Q: Which surface does this 84-residue minibinder cover on its target, an HTH lysR-type domain-containing protein from Microvirga?

The target sequence is: MNLPDWTTLRIFLAAIECGSVTRASEKCGIAVSAAAKRIQDLETELGVQLLTRGARGVTPTAAGELLARHARTMFAFGARLGEDLRAVNGFKGSAHHDRFFSA

The starting binder is: PSEEFKELKKQIEDAIKKVEALKKNITDDGEDLKYAALDKAALLQVKVEKSKLSKEEKKELKDLIKELKKEIKEFKKLIEEAKQ

Predicted complex (target, then binder):
Amino acid sequence: MNLPDWTTLRIFLAAIECGSVTRASEKCGIAVSAAAKRIQDLETELGVQLLTRGARGVTPTAAGELLARHARTMFAFGARLGEDLRAVNGFKGSAHHDRFFSA
Amino acid sequence: PSEEFKELKKQIEDAIKKVEALKKNITDDGEDLKYAALDKAALLQVKVEKSKLSKEEKKELKDLIKELKKEIKEFKKLIEEAKQ
Repeated sequence: MNLPDWTTLRIFLAAIECGSVTRASEKCGIAVSAAAKRIQDLETELGVQLLTRGARGVTPTAAGELLARHARTMFAFGARLGEDLRAVNGFKGSAHHDRFFSA
Repeated sequence: PSEEFKELKKQIEDAIKKVEALKKNITDDGEDLKYAALDKAALLQVKVEKSKLSKEEKKELKDLIKELKKEIKEFKKLIEEAKQ
């Protein structure tokens, strides 16, 4: 069993936040069929449904909520790392604070 | 016909009927209903592509998915007209 990739997790979280795989695909800049395939492949690999598709769109299942919590924590850690690295630059000198993130 | 074919055909036909009904009465939540229909069409398309169905069975289901997408396109147009 392979770990989910970051792109698939980002699409999954976007689908929950937007209530729609199609809206998520638009936000992430990928084809809707690719987004749908990524989510379906993830569900197949995990052996569990992550989304419930209803008349009003998609909502997470219990397993989907669990995955979303962990994925949010993973992305928050990445954001914190970036902030900590900027703080190191800011502490050493304000003239360097954007050097890592200016591109 | 295989059980997978019958199940997929029913899901596509049910989706078409749902969109046809939505077209008859545009509601305030039309945009959400449109995206739900697009999500369903995308899911069904992936299921058909990943299926082990015969070439003829896949062609029939792909034609039904084309009909579903046409109904959704018409629904989208009606939603846009209702906003004007």

A: Its second helix lies across the target's Ser20 to Arg23, Glu26, a helical face from Ala36 to Asp41, and Arg53 and Arg56 in a strand and loop. All structures, and all verdicts on binding, are computed rather than measured.

Q: The first trial puts aspartate in place of Lys50, which forms a salt bridge with the target's Asp41. What happens?

A: The design ranks better and becomes the baseline, the best so far, on which further substitutions are made. Asp50 pairs with the target's Lys37, a gain that apparently outweighs having the like charge of Asp41 nearby.

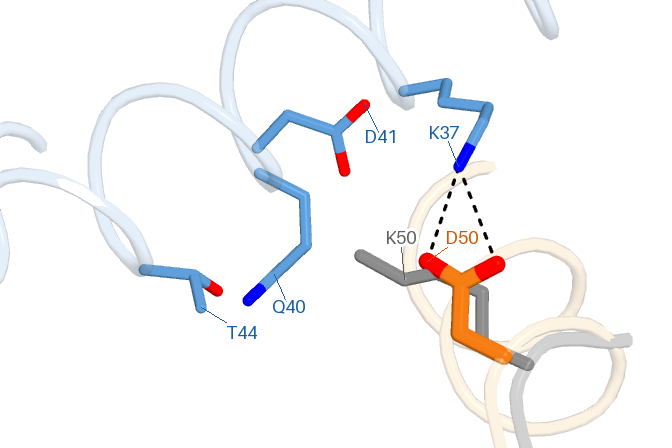
Aspartate in place of Lys50 near target Lys37 and Asp41, with the old side chain gray, the new one orange and target residues blue. In every panel, a dashed line is a polar contact in that particular model; the text goes by what most predictions agree on, which may be fewer bonds.

Q: What about tryptophan in place of Asp50, the partner of the target's Lys37?

A: It ranks far worse, and no reliable binding pose emerges. A bulky, neutral ring cannot keep the salt bridge and probably suits this charged patch poorly.

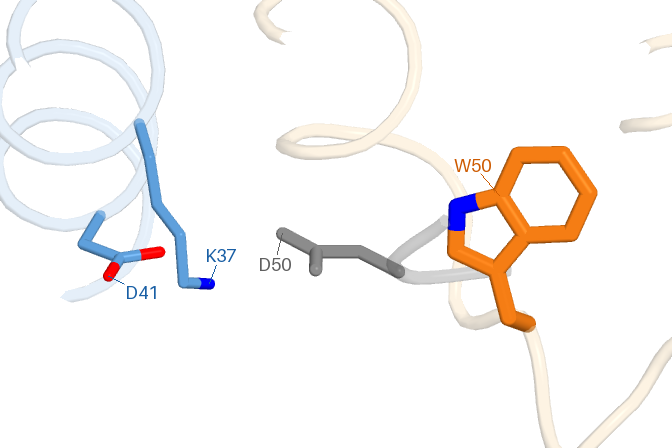
Tryptophan in place of Asp50, laid onto the earlier pose beside target Lys37 and Asp41.

Q: The binder's Asp39 hydrogen-bonds to the target's Ser20 and Thr22 and the backbone of Val21 and Thr22, while Leu43 rests against the target's Arg53. What comes of glycine in place of Asp39 with isoleucine in place of Leu43?

A: The pair is expected to reduce affinity sharply. The binder cannot be placed with confidence. Lost hydrogen bonds are a plausible cause, though this trial cannot separate the two substitutions.

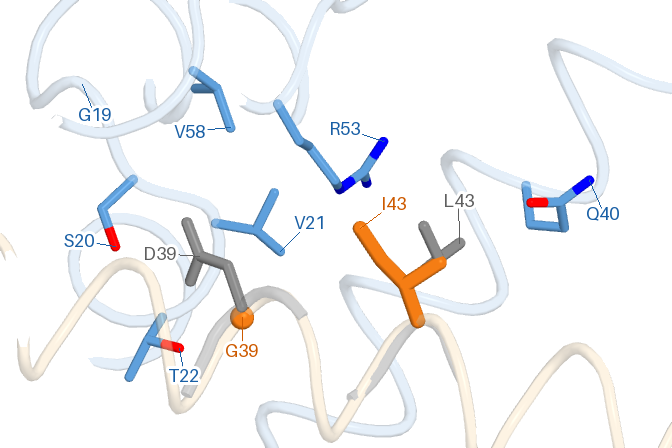
Glycine in place of Asp39 and isoleucine in place of Leu43, overlaid on the earlier pose near target Ser20, Val21, Thr22 and Arg53.

Q: Next is lysine in place of Leu33, which grazes the target's Ala55 and Arg56, with phenylalanine in place of Leu43, the neighbor of its Arg53. How does that fare?

A: It ranks better, and both substitutions enter the baseline. Phe43 keeps the Arg53 contact and also reaches the target's Val21, Ala36 and Ile39, suggesting that the ring fills a hydrophobic patch. The binder's Ala42 now meets the target's Val32, while Lys33 only brushes Ala55.

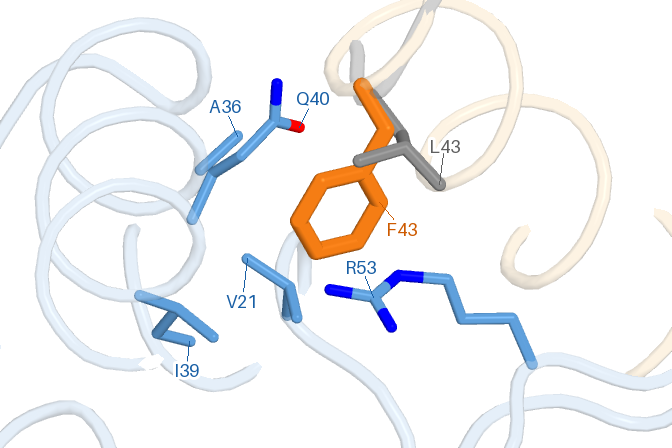
Phenylalanine in place of Leu43 among target Val21, Ala36, Ile39 and Arg53.

Q: And glycine in place of Asp39 alone, where the aspartate bonds to the target's Ser20 to Thr22?

A: That ranks far worse, with no dependable pose, so this substitution is damaging by itself. The target segment begins a helix, where exposed backbone NH groups and hydroxyls typically welcome a carboxylate. Glycine offers none and may also loosen the binder's helix.

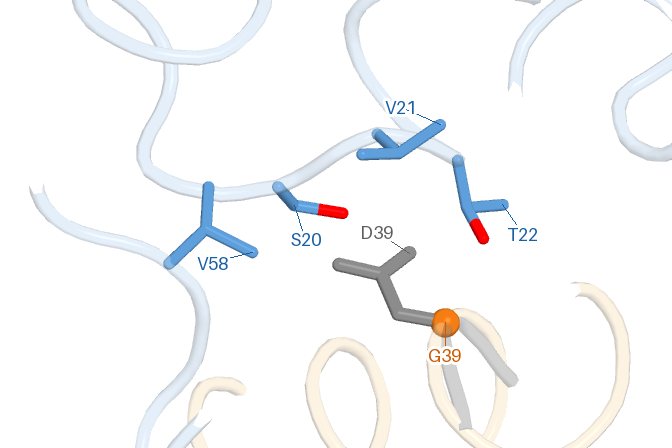
Glycine in place of Asp39, set on the earlier pose by target Ser20, Val21 and Thr22.

Q: What does alanine in place of Lys33 do, given the lysine's faint contact with the target's Ala55?

A: The ranking is essentially unchanged, and the baseline keeps lysine. Alanine touches Ala55 just as lightly, so the long side chain seems to add little.

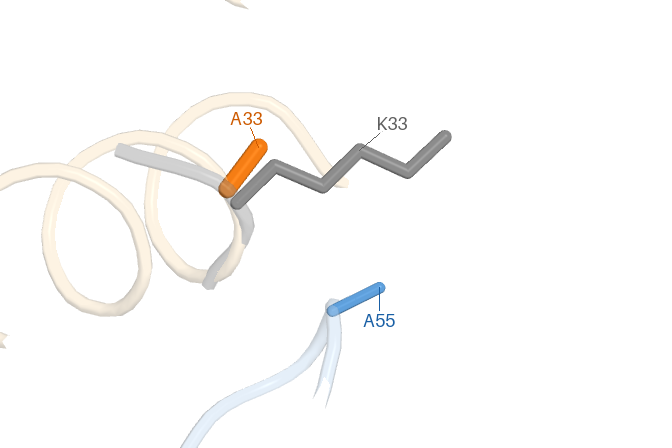
Alanine in place of Lys33 near target Ala55.

Q: Suppose there is isoleucine in place of Lys33, at the fringe by the target's Ala55, and methionine in place of Asp39, which bonds to its Ser20 to Thr22?

A: A large drop in affinity is expected, and the binder's position becomes uncertain. Methionine cannot reproduce the carboxylate's hydrogen bonds, which is the likelier cause, although isoleucine may contribute.

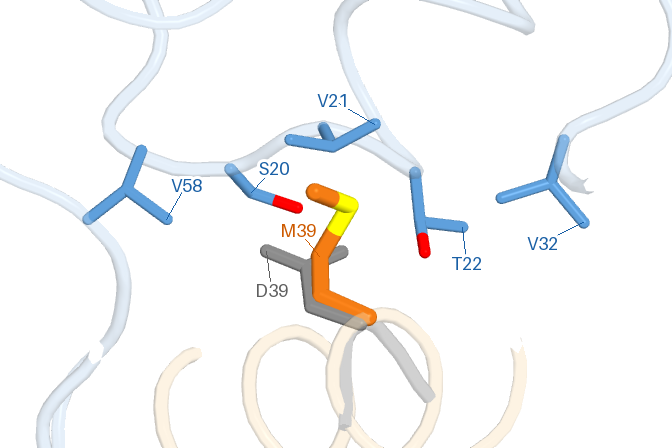
Methionine in place of Asp39, laid onto the earlier pose near target Ser20, Val21, Thr22 and Val32.

Q: Phe43 sits against the target's Val21, Ala36, Ile39 and Arg53. How does asparagine in place of Phe43 rank?

A: Far worse than the baseline. Asparagine retains only Arg53, presumably being too small and polar for the hydrophobic patch. Elsewhere, the binder's Asp29 and Ala36 lose their contacts with the target's Arg56, including a salt bridge from Asp29, while Tyr35 gains contact with the target's Glu26.

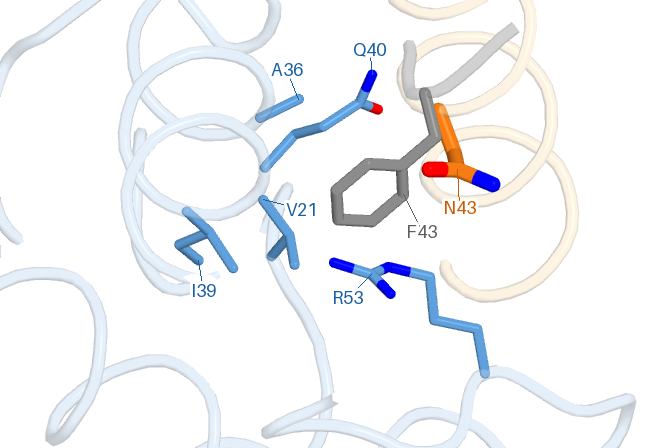
Asparagine in place of Phe43 with target Val21, Ala36, Ile39 and Arg53.

Q: Consider phenylalanine in place of Lys33, which skims the target's Ala55, with serine in place of Asp39, the partner of its Ser20 to Thr22. What is predicted?

A: The design ranks far worse and has no trustworthy pose. Serine can form hydrogen bonds but may lack the reach and charge needed here. The phenylalanine's share of the loss is unknown.

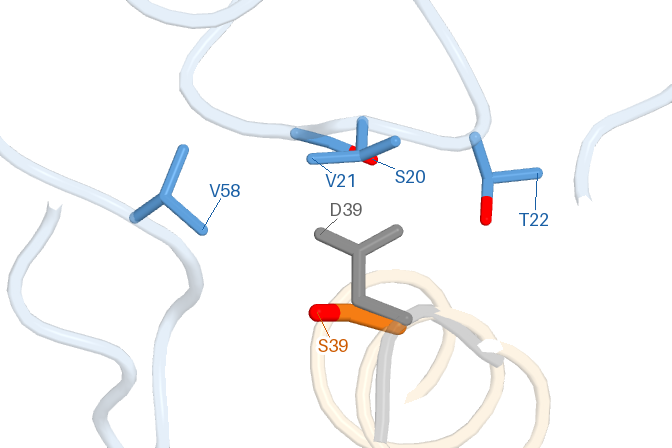
Serine in place of Asp39, overlaid on the earlier pose beside target Ser20, Val21 and Thr22.

Q: The binder's Ala36 lies against the target's Arg56, and Lys33 just reaches its Ala55. What follows from tyrosine in place of Ala36 and valine in place of Lys33?

A: Together they are expected to reduce affinity greatly. Tyr36 meets the target's Gly54 and Ala55 instead of Arg56, Val33 makes no lasting contact, and Ala42 loses the target's Val32. The large ring may shift the helix's seating, but its effect is not isolated.

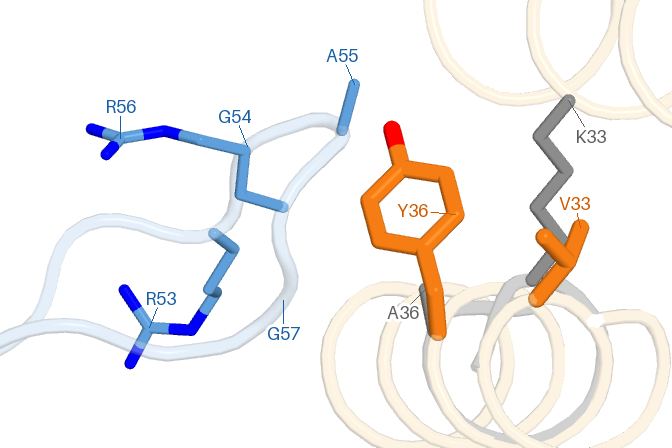
Tyrosine in place of Ala36 and valine in place of Lys33 near target Gly54, Ala55 and Arg56.

Q: How about threonine in place of Asp39, at the hydrogen bonds to the target's Ser20 to Thr22?

A: This ranks far worse too, leaving no convincing pose. A hydroxyl apparently cannot stand in for the carboxylate, and threonine's branched side chain is generally a poor fit in helices.

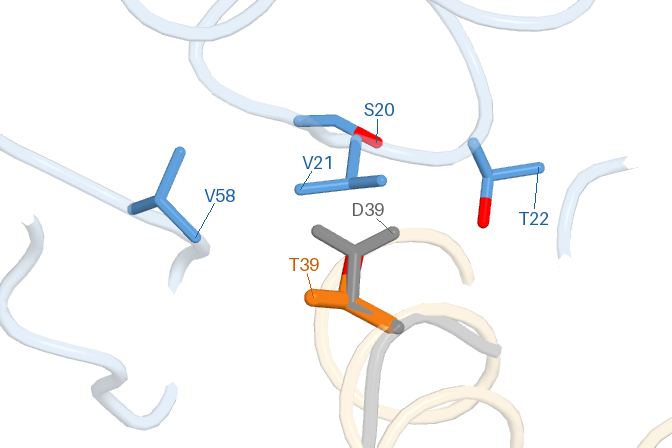
Threonine in place of Asp39, set on the earlier pose with target Ser20, Val21 and Thr22.

Q: Lys34 is on the binder's second helix but has no consistent target contact. What happens with leucine in place of Lys34?

A: It is expected to enhance affinity and joins the baseline. Leucine has no consistent target contact either, so the contacts do not explain the gain. It might stabilize the binder's own fold.

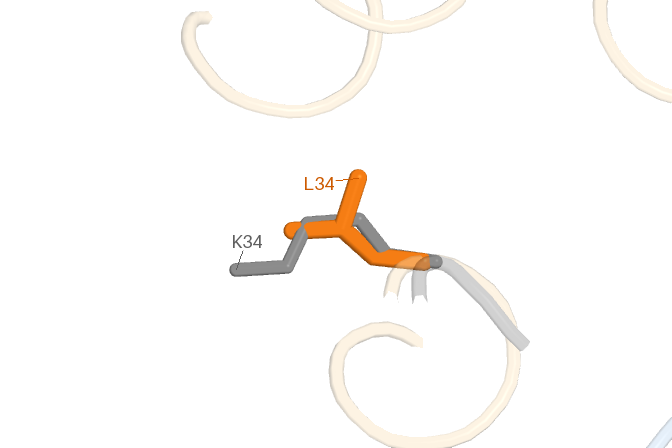
Leucine in place of Lys34, with no target residue close enough to draw.

Q: And asparagine in place of Lys52, a binder loop residue without a regular partner on the target?

A: It ranks about level with the baseline and is not kept. Asparagine finds no partner either, which probably explains the indifference.

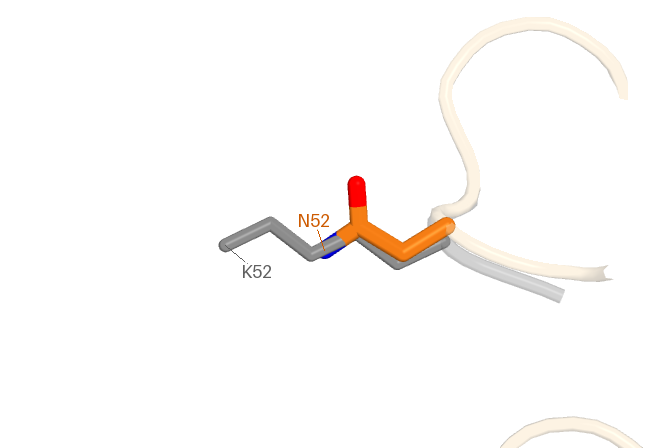
Asparagine in place of Lys52, with no target residue in drawing range.

Q: Leu22, in the binder's first helix, makes no sustained target contact. What of asparagine in place of Leu22?

A: Predicted affinity stays much the same, and leucine remains. The asparagine also stays off the interface, and the position seems to tolerate it.

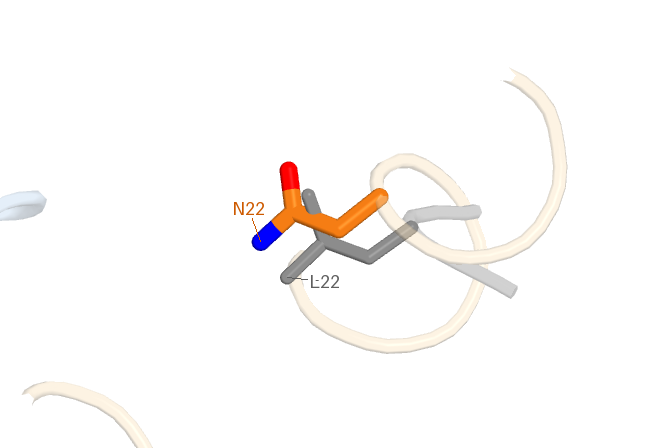
Asparagine in place of Leu22, with no target residue near enough to show.

Q: Another trial has serine in place of Pro1, at the binder's tip, and aspartate in place of Glu57, in its third helix. Neither original residue engages the target steadily. What is the result?

A: The ranking hardly moves, so the baseline stands. Neither new residue engages the target. The binder's Tyr35 picks up contact with the target's Glu26, to no evident benefit.

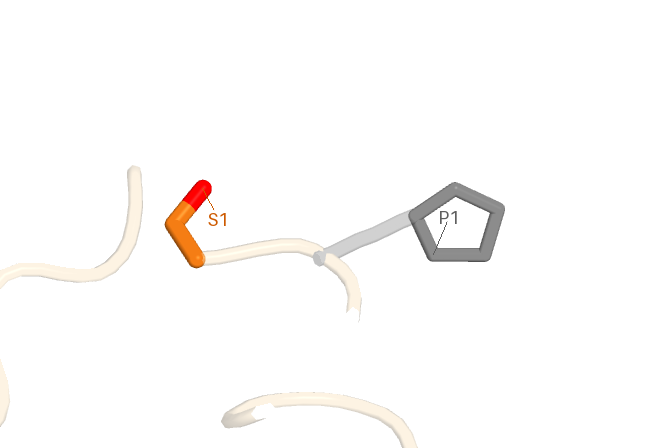
Serine in place of Pro1, with the old binder laid onto the new pose and no target residue close enough to draw.

Q: Tyr35 leans on the target's Thr22 and Arg23, and Lys33 lightly touches its Ala55 and Arg56. How do histidine in place of Tyr35 and arginine in place of Lys33 fare?

A: The combination ranks worse. His35 keeps both contacts and adds a hydrogen bond to Arg23, but Arg33 brings positive charge close to the target's Arg56. Repulsion, the smaller ring or both could be responsible.

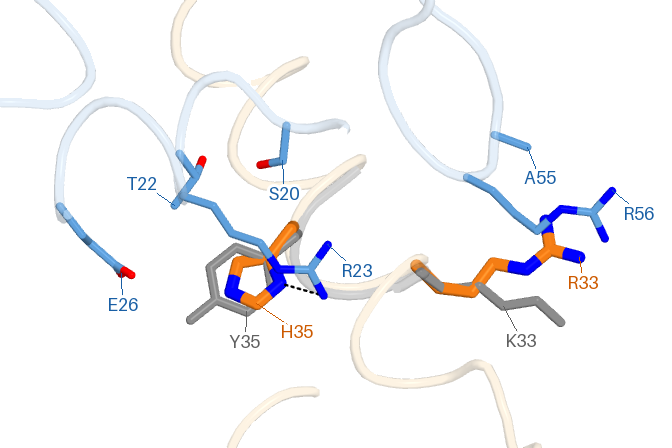
Histidine in place of Tyr35 and arginine in place of Lys33 with target Thr22, Arg23, Ala55 and Arg56.

Q: What about leucine in place of Phe43, whose ring contacts the target's Val21, Ala36, Ile39 and Arg53?

A: Restoring leucine is expected to reduce affinity, so phenylalanine stays. Leucine reaches only Arg53. This isolates one half of the earlier double substitution and supports the idea that the ring helps by covering the hydrophobic patch.

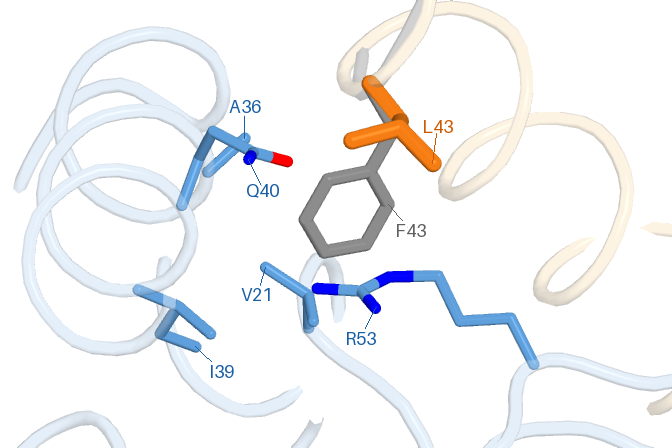
Leucine in place of Phe43 beside target Val21, Ala36, Ile39 and Arg53.

Q: Which design is best overall?

A: The one with lysine in place of Leu33, leucine in place of Lys34, phenylalanine in place of Leu43 and aspartate in place of Lys50. It ranks far better than the start, and its interface is predicted with confidence.

Its sequence is: PSEEFKELKKQIEDAIKKVEALKKNITDDGEDKLYAALDKAAFLQVKVEDSKLSKEEKKELKDLIKELKKEIKEFKKLIEEAKQ

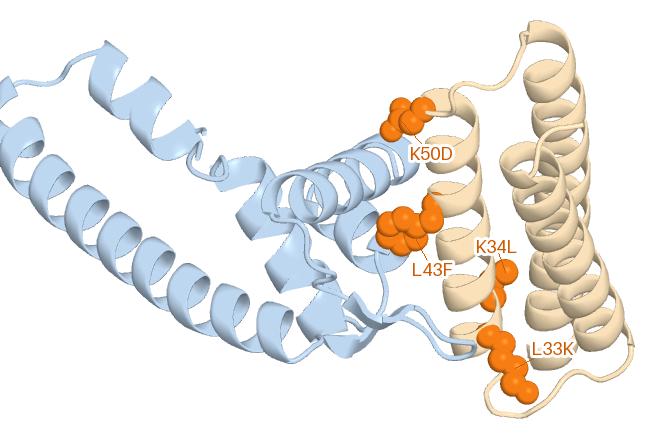
The whole final complex, with the target pale blue, the binder pale orange and side chains that differ from the start as orange spheres.

Q: So what does this target want from a binder?

A: The predictions favor a helix with aspartate at position 39 to hydrogen-bond with the target's Ser20 to Thr22, phenylalanine at 43 to cover its Val21, Ala36, Ile39 and Arg53, and aspartate at 50 to pair with its Lys37. Around these, the binder's Asp29 and Asp32 form salt bridges with the target's Arg56, and Asp32 also with Arg23, while the binder's Tyr35, Ala36, Leu38, Ala42 and Val46 supply packing. Leucine at 34 is favored for reasons the contacts do not reveal.

The predictions argue against giving up Asp39, against leucine or especially asparagine at 43, and against tryptophan at 50. Tyrosine at 36, histidine at 35 and arginine at 33 are also suspect, though each appears only alongside another substitution.